Designing a minibinder against a cation:proton antiporter regulatory subunit

An exposed strand edge beside a greasy surface poses two chemical problems: its backbone needs hydrogen-bond partners, and the nonpolar side chains next to it need covering. That is the site here, on a cation:proton antiporter regulatory subunit from Bacillota, approached with a 74-residue minibinder. Every structure and outcome below is a computed prediction, not a laboratory measurement.

The target, possibly one domain of the protein: MQVNITDLPGVGKKISFVNANNKKMVLIIHHTGKRELYFFEDDDDDAIFCFELTSEETKLLASQLLGATFEPLETEKLERVNMARNQYLVEWIDVAKHSRLAGMKVSDFRKRIPEGVTLIGIFRHDDLMVHPEPDAILETTDTIMVVGKRESMQNFVGQCKGKGKVN

The starting binder: GPPVKAYARLIEEKINDDGSKNVTFEVLVEDEILEVTFIIPPGRVMKERIYKLVLEAFLQEGYPAVDLELLPPN

Here is the predicted structure of the unmutated complex.
Amino acid sequence: MQVNITDLPGVGKKISFVNANNKKMVLIIHHTGKRELYFFEDDDDDAIFCFELTSEETKLLASQLLGATFEPLETEKLERVNMARNQYLVEWIDVAKHSRLAGMKVSDFRKRIPEGVTLIGIFRHDDLMVHPEPDAILETTDTIMVVGKRESMQNFVGQCKGKGKVN
Amino acid sequence: GPPVKAYARLIEEKINDDGSKNVTFEVLVEDEILEVTFIIPPGRVMKERIYKLVLEAFLQEGYPAVDLELLPPN
């Protein structure tokens, strides 16, 4: 991307942008706080469209443009890697009859939840308890619903299901 | 403080070879756009209400009080 900034005496600043697709946009920042956006088609010297912004409208638009958290990816490989980082497992953990979870207080269970795992709720009799009472007791027909990243979830879920050693 | 307004839209569903499903949302909250994928085990069905709860839980670390609205898919 090419950026060129020119002072316009008596008016303000002119900022020219040329993107990777060789498309041109010109921004005029007036001393009054008004902004004008001019859009061009190819190498045409005449703008095809002008969009005018007040100072307040500029703040709103700029906050949205800068507030986006996506990162432009140079290749699909980078996009696939970034999407993999933002993947979360959703798991249902049944409270087995002989599980350490059976008979445990919800408050004690919450203390065992590692960083990176979030408790969504507890299914009991086909009802989802989203905010179970801390003094509530996990029962053998309960199913616990959790969400988290793979690295945090695999060990935790295995421990809850009796896979491997229990703490 | 007042709840933070957030919006989410389903943008992709992909069934994997093992029967699990990748469900991808675009989430718009304040000045941020997030893309997040949930992997759902085979044989589980999630209703719109459950998706909303999962997304709200995902957002709570950054936005403790969020009011999430699910938008129609594109």
């Amino acid at each position: 991307m090419q950026v060129n900034i020119t002072d316009l005496p008596g008016v303000g600043k002119k900022i020219s942008f040329v993107n990777a697709n060789n498309k041109k946009m010109v921004l005029i920042i007036h001393h009054t706080g008004k902004r004008e956006l001019y859009f061009f088609e190819d190498d045409d010297d005449d703008a095809i469209f002008c969009f005018e912004l007040t100072s307040e409208e500029t703040k709103l638009l700029a906050s949205q443009l800068l507030g986006a958290t996506f990162e432009p990816l140079e290749t699909e490989k980078l996009e696939r890697v970034n999407m993999a980082r933002n993947q979360y497992l959703v798991e249902w953990i049944d409270v087995a009859k002989h599980s350490r979870l059976a008979g445990m207080k919800v408050s004690d269970f919450r203390k065992r939840i590692p960083e990176g795992v979030t408790l969504i709720g507890i299914f009991r009799h086909d009802d989802l308890m989203v905010h179970p009472e801390p003094d509530a007791i996990l029962e053998t027909t309960d199913t616990i619903m959790v969400v988290g990243k793979r690295e945090s979830m695999q060990n935790f879920v295995g421990q809850c299901k009796g896979k491997g050693k229990v703490n | 403080g007042p709840p933070v307004k957030a919006y989410a839209r389903l943008i992709e569903e992909k069934i994997n070879d093992d029967g699990s499903k990748n469900v991808t949302f675009e989430v718009l909250v304040e000045d941020e756009i997030l893309e997040v994928t949930f992997i759902i085990p085979p044989g589980r069905v999630m209703k719109e209400r459950i998706y909303k709860l999962v997304l709200e839980a995902f957002l709570q670390e950054g936005y403790p009080a969020v009011d999430l609205e699910l938008l129609p898919p594109n």

Initially the binder's third strand pairs, through Thr37 and Ile39, with the backbone of target Asn86, Tyr88 and Val90. The following loop covers target Trp92 and Met145, and the binder's helix reaches target Ile120 and Val130. All substitutions are in the binder, and each trial is compared with the baseline, the best design so far.

In trial 1, changing glutamate 35 to leucine, proline 41 to aspartate and valine 54 to leucine greatly weakens predicted binding. Binder Glu35 had a backbone hydrogen bond to target Asn86, Pro41 lay against target Val90 and Trp92, and Val54 met target Ile120. The variant cannot be placed reliably and is dropped. Burying an aspartate against nonpolar groups may be costly, though any of the three could contribute.

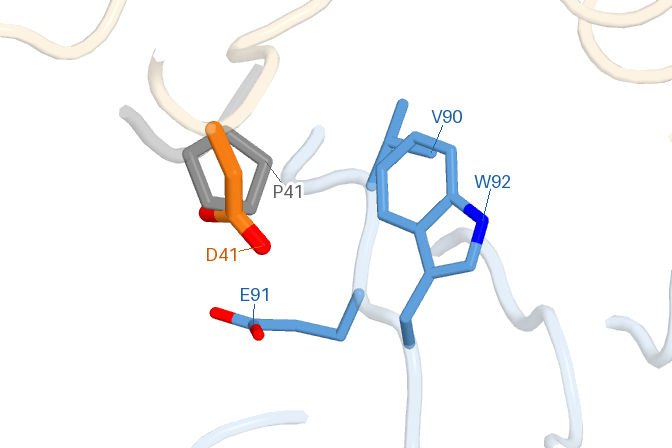
Proline 41 to aspartate, overlaid on the earlier pose by target Val90, Glu91 and Trp92, with the old side chain gray, the new orange and the target blue. The close-ups each come from a single predicted structure, whose polar contacts are dashed; the description keeps to bonds found in a majority of the models.

Trial 2 takes aspartate 31 to glycine, isoleucine 50 to glutamine and glutamate 61 to glutamine, and predicted binding is up. Binder residue 50 moves from target Met145 to Phe123, Gln61 gains a hydrogen bond to target Thr118, and Gly31 only grazes the target. The strand also slides two residues, so binder Glu35 now pairs with target Asn86 and Tyr88. The new hydrogen bond may help, but so much moves that credit cannot be assigned. All three substitutions enter the baseline.

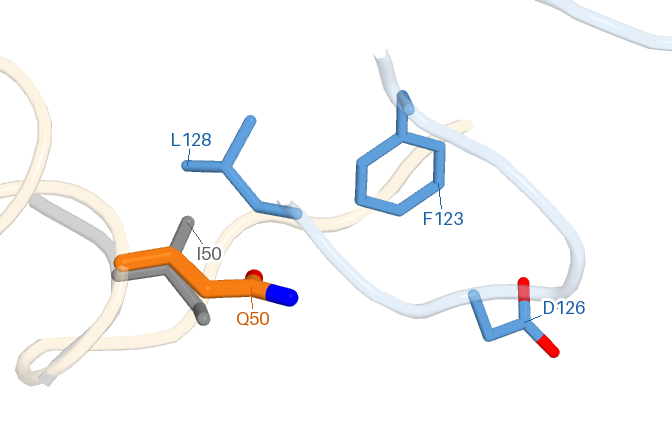
Isoleucine 50 to glutamine, with the old binder overlaid on the new pose, beside target Phe123, Asp126 and Leu128.

With leucine 34 to phenylalanine, phenylalanine 38 to tryptophan and arginine 44 to tyrosine, the predicted affinity in trial 3 falls far below the baseline's. Binder residue 34 shifts from target Asn86 to Tyr88, Trp38 still meets target Val90, and Tyr44 keeps a hydrogen bond to target Thr143 while adding contact with Trp92 and Phe123. Yet binder Ile39 leaves target Leu89. The larger rings may unseat the strand, and none is kept.

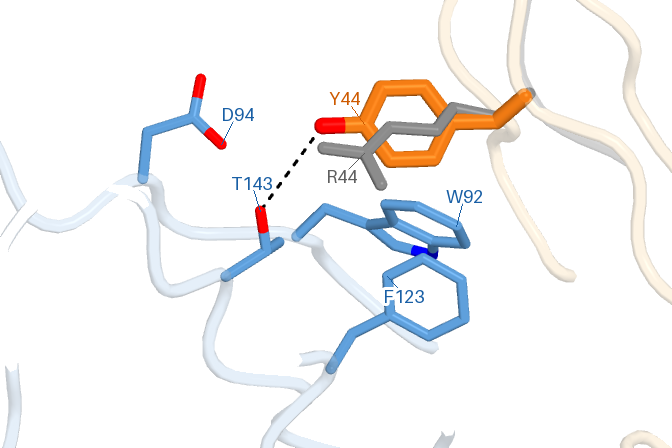
Arginine 44 to tyrosine, with the old binder overlaid on the new pose, among target Trp92, Asp94, Phe123 and Thr143.

Changing phenylalanine 38 to leucine, methionine 46 to tryptophan and asparagine 74 to glutamate in trial 4 sharply weakens modelled binding. No credible complex emerges, and the baseline stands. Binder Asn74 had no stable contact, so suspicion falls on Phe38, which covered target Val90, and Met46, which lay against target Trp92 and Met145. Both replacements are hydrophobic, suggesting that shape matters too.

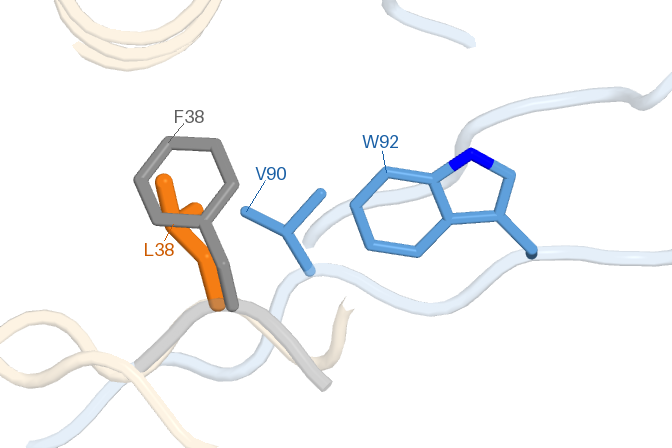
Phenylalanine 38 to leucine, overlaid on the earlier pose near target Val90 and Trp92.

For trial 5, glutamate 35 to isoleucine, threonine 37 to serine and leucine 53 to isoleucine, predicted binding is flat. Binder residue 35 loses its hydrogen bond to target Gln87, but it and Ser37 keep their backbone pairing, which needs no particular side chain. Binder Ile53 adds target Val130 to its contact with Leu128, while Ile39 loses target Leu89. The baseline is retained.

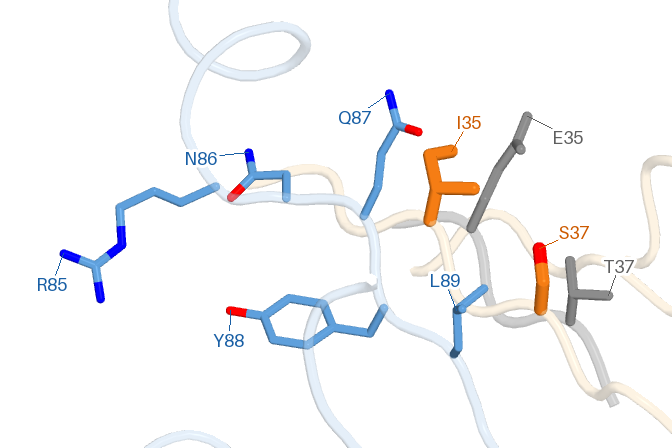
Glutamate 35 to isoleucine and threonine 37 to serine, alongside target Arg85 through Leu89.

Trial 6 makes glutamate 32 to aspartate, glutamate 35 to phenylalanine and phenylalanine 38 to arginine, and expected affinity trails the baseline badly. The variant has no dependable pose and is discarded. Binder Glu32 had no lasting contact and Glu35 paired with the target strand. I suspect position 38 most, since it puts a charge where a ring covered target Val90.

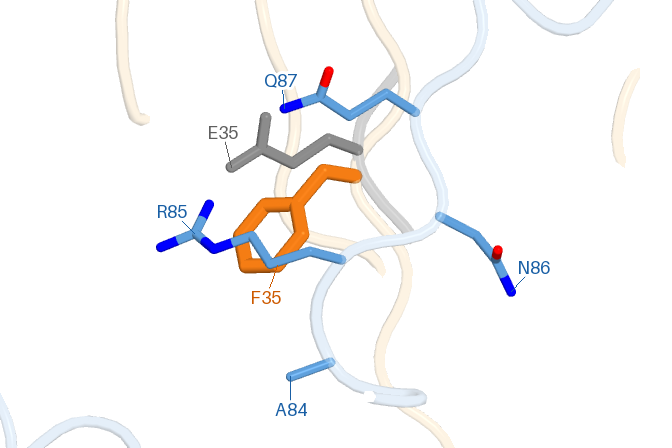
Glutamate 35 to phenylalanine, overlaid on the earlier pose by target Ala84 through Gln87.

In trial 7, changing tyrosine 7 to glutamate, leucine 10 to glutamine and lysine 47 to threonine strengthens predicted binding. Binder Tyr7 only brushed target Leu66, and none of the new residues holds a contact, so the interface does not explain the gain. All three are carried forward.

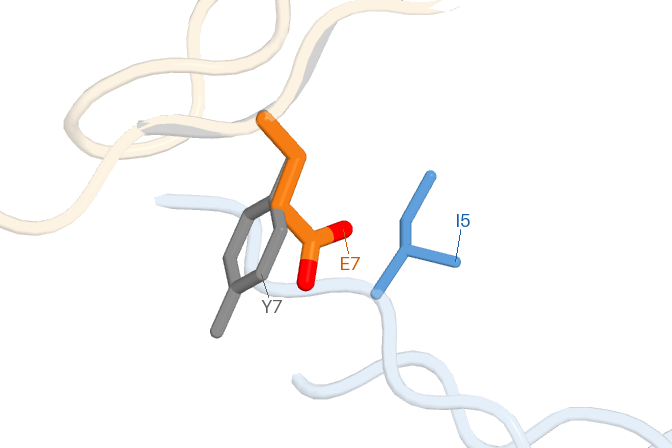
Tyrosine 7 to glutamate, with the old binder overlaid on the new pose, near target Ile5.

Trial 8 brings leucine 28 to methionine, phenylalanine 38 to methionine and isoleucine 39 to leucine, and computed binding is far down. Binder Met28 stays off the target and Met38 still touches target Val90. Binder Leu39 gains a backbone bond to target Trp92 but gives up packing on Leu89 and Glu91. Binder Arg44 also loses its salt bridge to target Asp94 and its hydrogen bond to Thr143. Removing a rigid ring and a strand-favoring branched residue may loosen this segment. The set is dropped.

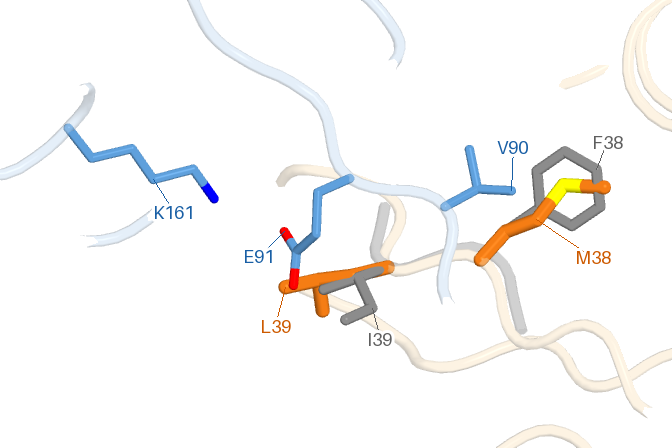
Isoleucine 39 to leucine and phenylalanine 38 to methionine, with the old binder overlaid on the new pose, near target Val90, Glu91 and Lys161.

With glutamate 7 to arginine, leucine 34 to valine and valine 36 to isoleucine, predicted affinity in trial 9 roughly equals the baseline's. Binder residue 7 remains out of contact, Val34 trades target Asn86 for Tyr88, and Ile36 skims target Tyr88 and Val90 as valine did. These conservative strand changes seem tolerated, but are not adopted.

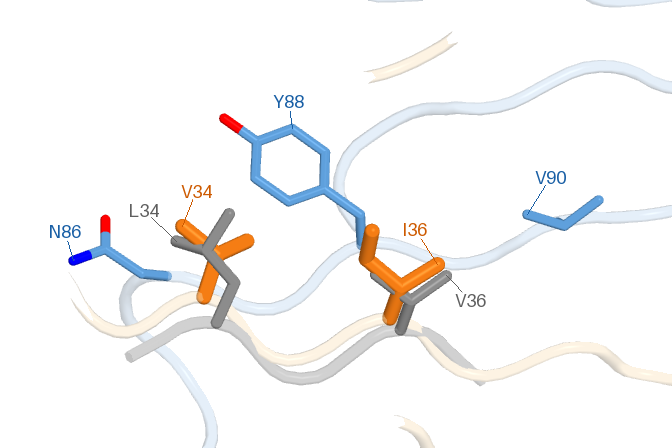
Leucine 34 to valine and valine 36 to isoleucine, by target Asn86, Tyr88 and Val90.

Changing arginine 44 to leucine, phenylalanine 58 to histidine and glutamine 61 to serine in trial 10 weakens predicted binding. Binder Leu44 still touches target Trp92 but cannot bond to Asp94 or Thr143, and Ser61 no longer reaches target Thr118. Binder His58 keeps target Tyr88 and Val147, though with a more polar ring. Each could cost something, and the baseline holds.

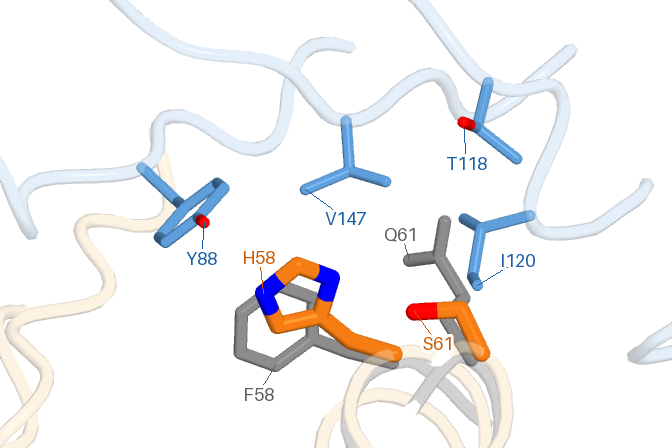
Phenylalanine 58 to histidine and glutamine 61 to serine, with target Tyr88, Thr118, Ile120 and Val147.

For trial 11, glutamate 7 to tyrosine, serine 20 to tyrosine and glutamate 35 to leucine, modelled binding is level. Binder Tyr7 picks up target Phe70 and Tyr20 grazes target Lys161, while Met46 loses target Met145. Binder Leu35 preserves the backbone pairing, which suggests that trial 1 suffered from its other substitutions, although that baseline differed. Nothing is kept.

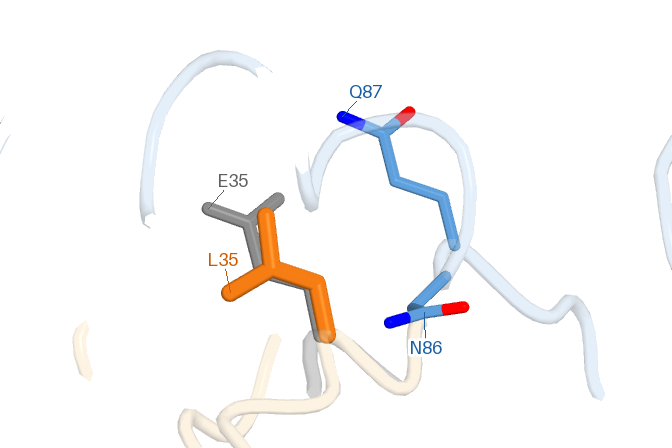
Glutamate 35 to leucine, with the old binder overlaid on the new pose, beside target Asn86 and Gln87.

Trial 12 takes isoleucine 39 to lysine, isoleucine 40 to glutamine and phenylalanine 58 to leucine, and expected affinity about matches the baseline's. Binder Lys39 keeps target Leu89 and Glu91 and adds a salt bridge to the latter, so branching at 39 is apparently dispensable. Binder Gln40 still lies on target Trp92, and Leu58 on target Tyr88 and Val147. The salt bridge brings no net gain in this company, and the baseline stays.

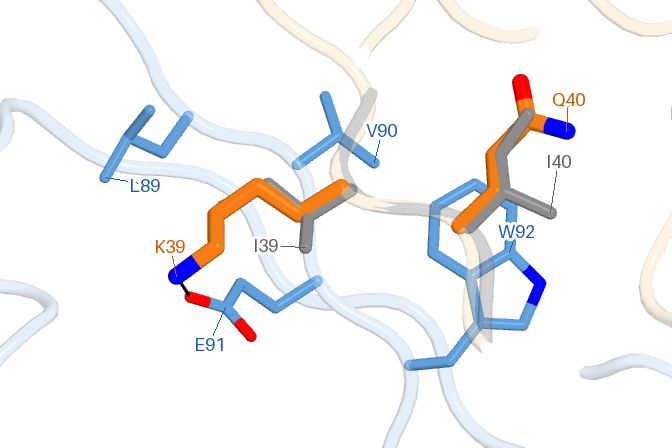
Isoleucine 39 to lysine and isoleucine 40 to glutamine, along target Leu89 through Trp92.

In trial 13, changing glutamate 7 to aspartate, threonine 37 to lysine and alanine 57 to serine lowers predicted affinity. Binder Asp7 makes no steady contact. Binder Lys37 keeps the backbone pairing and touches target Leu89, but approaches target Arg150, which probably repels it. Binder Ser57 retains target Val130 while losing Ile120 and His131. The variant is set aside.

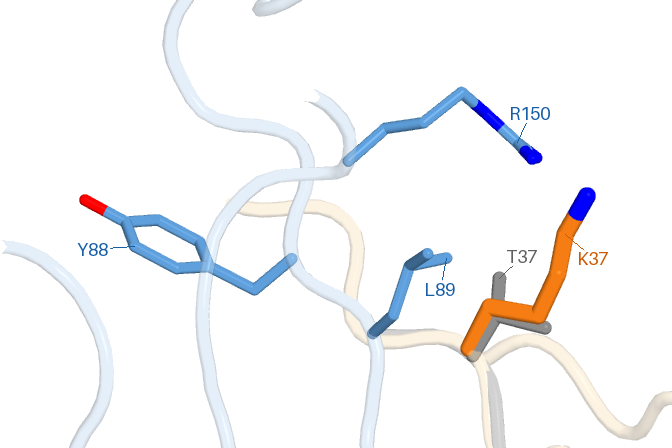
Threonine 37 to lysine, with the old binder overlaid on the new pose, near target Tyr88, Leu89 and Arg150.

Trial 14 makes glycine 31 to phenylalanine, glutamate 35 to serine and alanine 57 to threonine, and predicted binding is flat. Binder Phe31 hardly reaches the target, Ser35 maintains the pairing, and Thr57 holds target Ile120 and Val130 but not His131. Binder Gln61 loses its bond to target Thr118, suggesting that this bond is not essential. The baseline is unchanged.

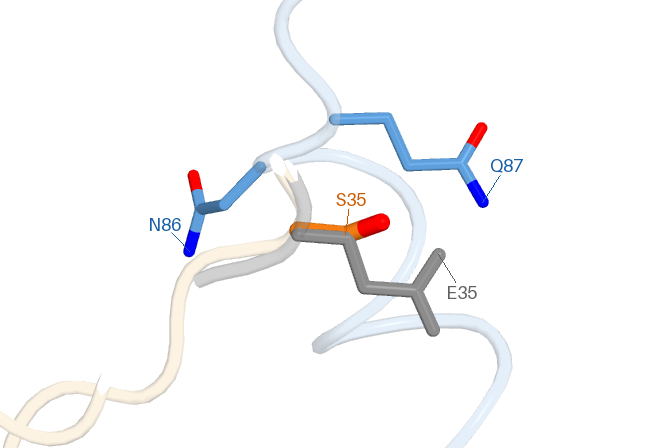
Glutamate 35 to serine, with the old binder overlaid on the new pose, by target Asn86 and Gln87.

With glutamate 30 to glutamine, alanine 57 to threonine and glutamine 60 to proline, computed affinity in trial 15 trails the baseline's. Binder Gln30 stays clear of the target, Thr57 keeps only target Ile120, and residue 60 loses its hydrogen bond to target His131. Since Thr57 was tolerated before, proline is the likelier cause, lacking the backbone NH a helix needs. These are not retained.

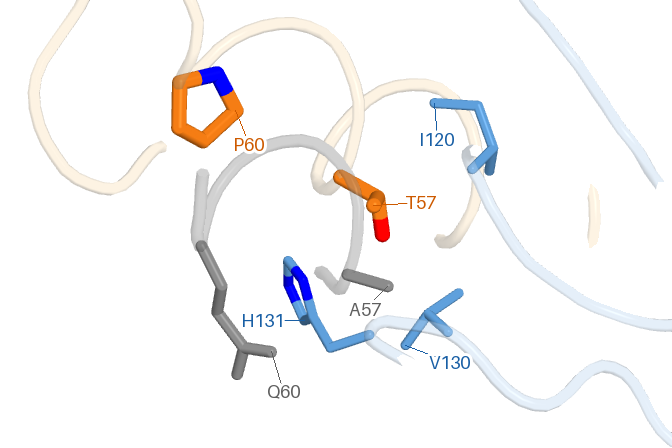
Alanine 57 to threonine and glutamine 60 to proline, near target Ile120, Val130 and His131.

Changing glutamate 12 to aspartate, asparagine 22 to aspartate and glutamine 60 to arginine in trial 16 strengthens predicted binding. None of the three holds a target contact, and binder residue 60 again loses target His131, so that loss alone is unlikely to explain trial 15. The strand returns to its starting register, with binder Val36 and Phe38 on target Tyr88 and Thr37 on target Gln87. The contacts do not reveal why. All three substitutions are kept.

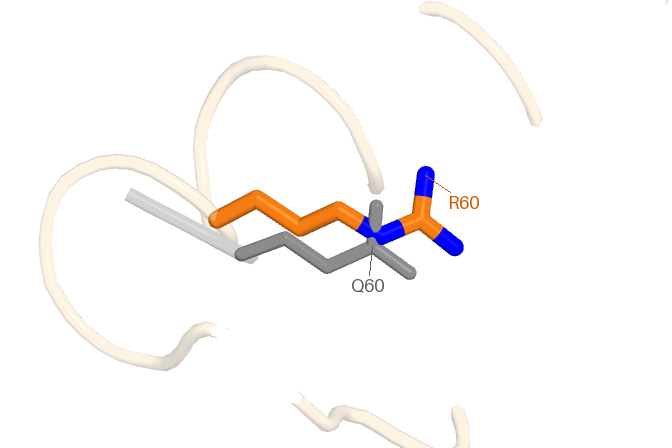
Glutamine 60 to arginine, with the old binder overlaid on the new pose and no target residue near enough to draw.

The best design combines trials 2, 7 and 16. It is predicted to bind far better than the start, with a confidently modelled interface in which binder Gln50 rests on target Met145 and Gln61 hydrogen-bonds to target Tyr88.

Its sequence: GPPVKAEARQIDEKINDDGSKDVTFEVLVEGEILEVTFIIPPGRVMTERQYKLVLEAFLRQGYPAVDLELLPPN

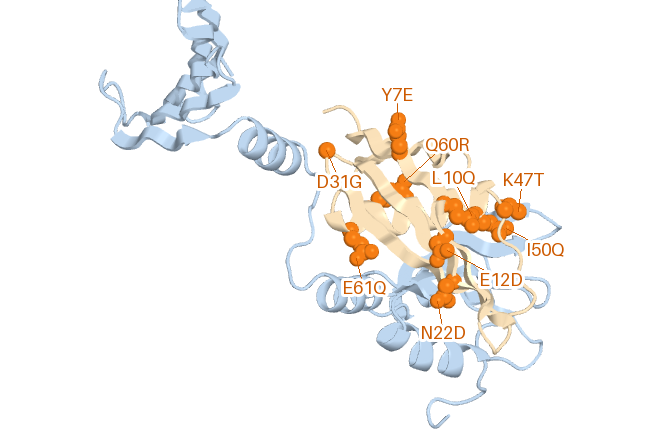
The final complex, target pale blue and binder pale orange, with side chains that differ from the start as orange spheres.

The predictions favor a binder strand paired through positions 37 and 39 with target Asn86, Tyr88 and Val90. They favor phenylalanine at 38, over target Tyr88, Val90 and Val147: every variant replacing it fares far worse, although always alongside other substitutions. Binder Pro41, Arg44 and Met46 are best left covering target Trp92. On the binder helix, nonpolar residues at 53 and 54 suit target Ile120, a small residue suits 57, phenylalanine or leucine suits 58, and glutamine serves at 50 and 61. Binder position 35 accepts several side chains, and 39 accepts lysine as well as isoleucine. The models argue against charge at binder 38 or 41, a positive residue at 37 near target Arg150, proline within the helix, and several bulky rings added to the interface at once.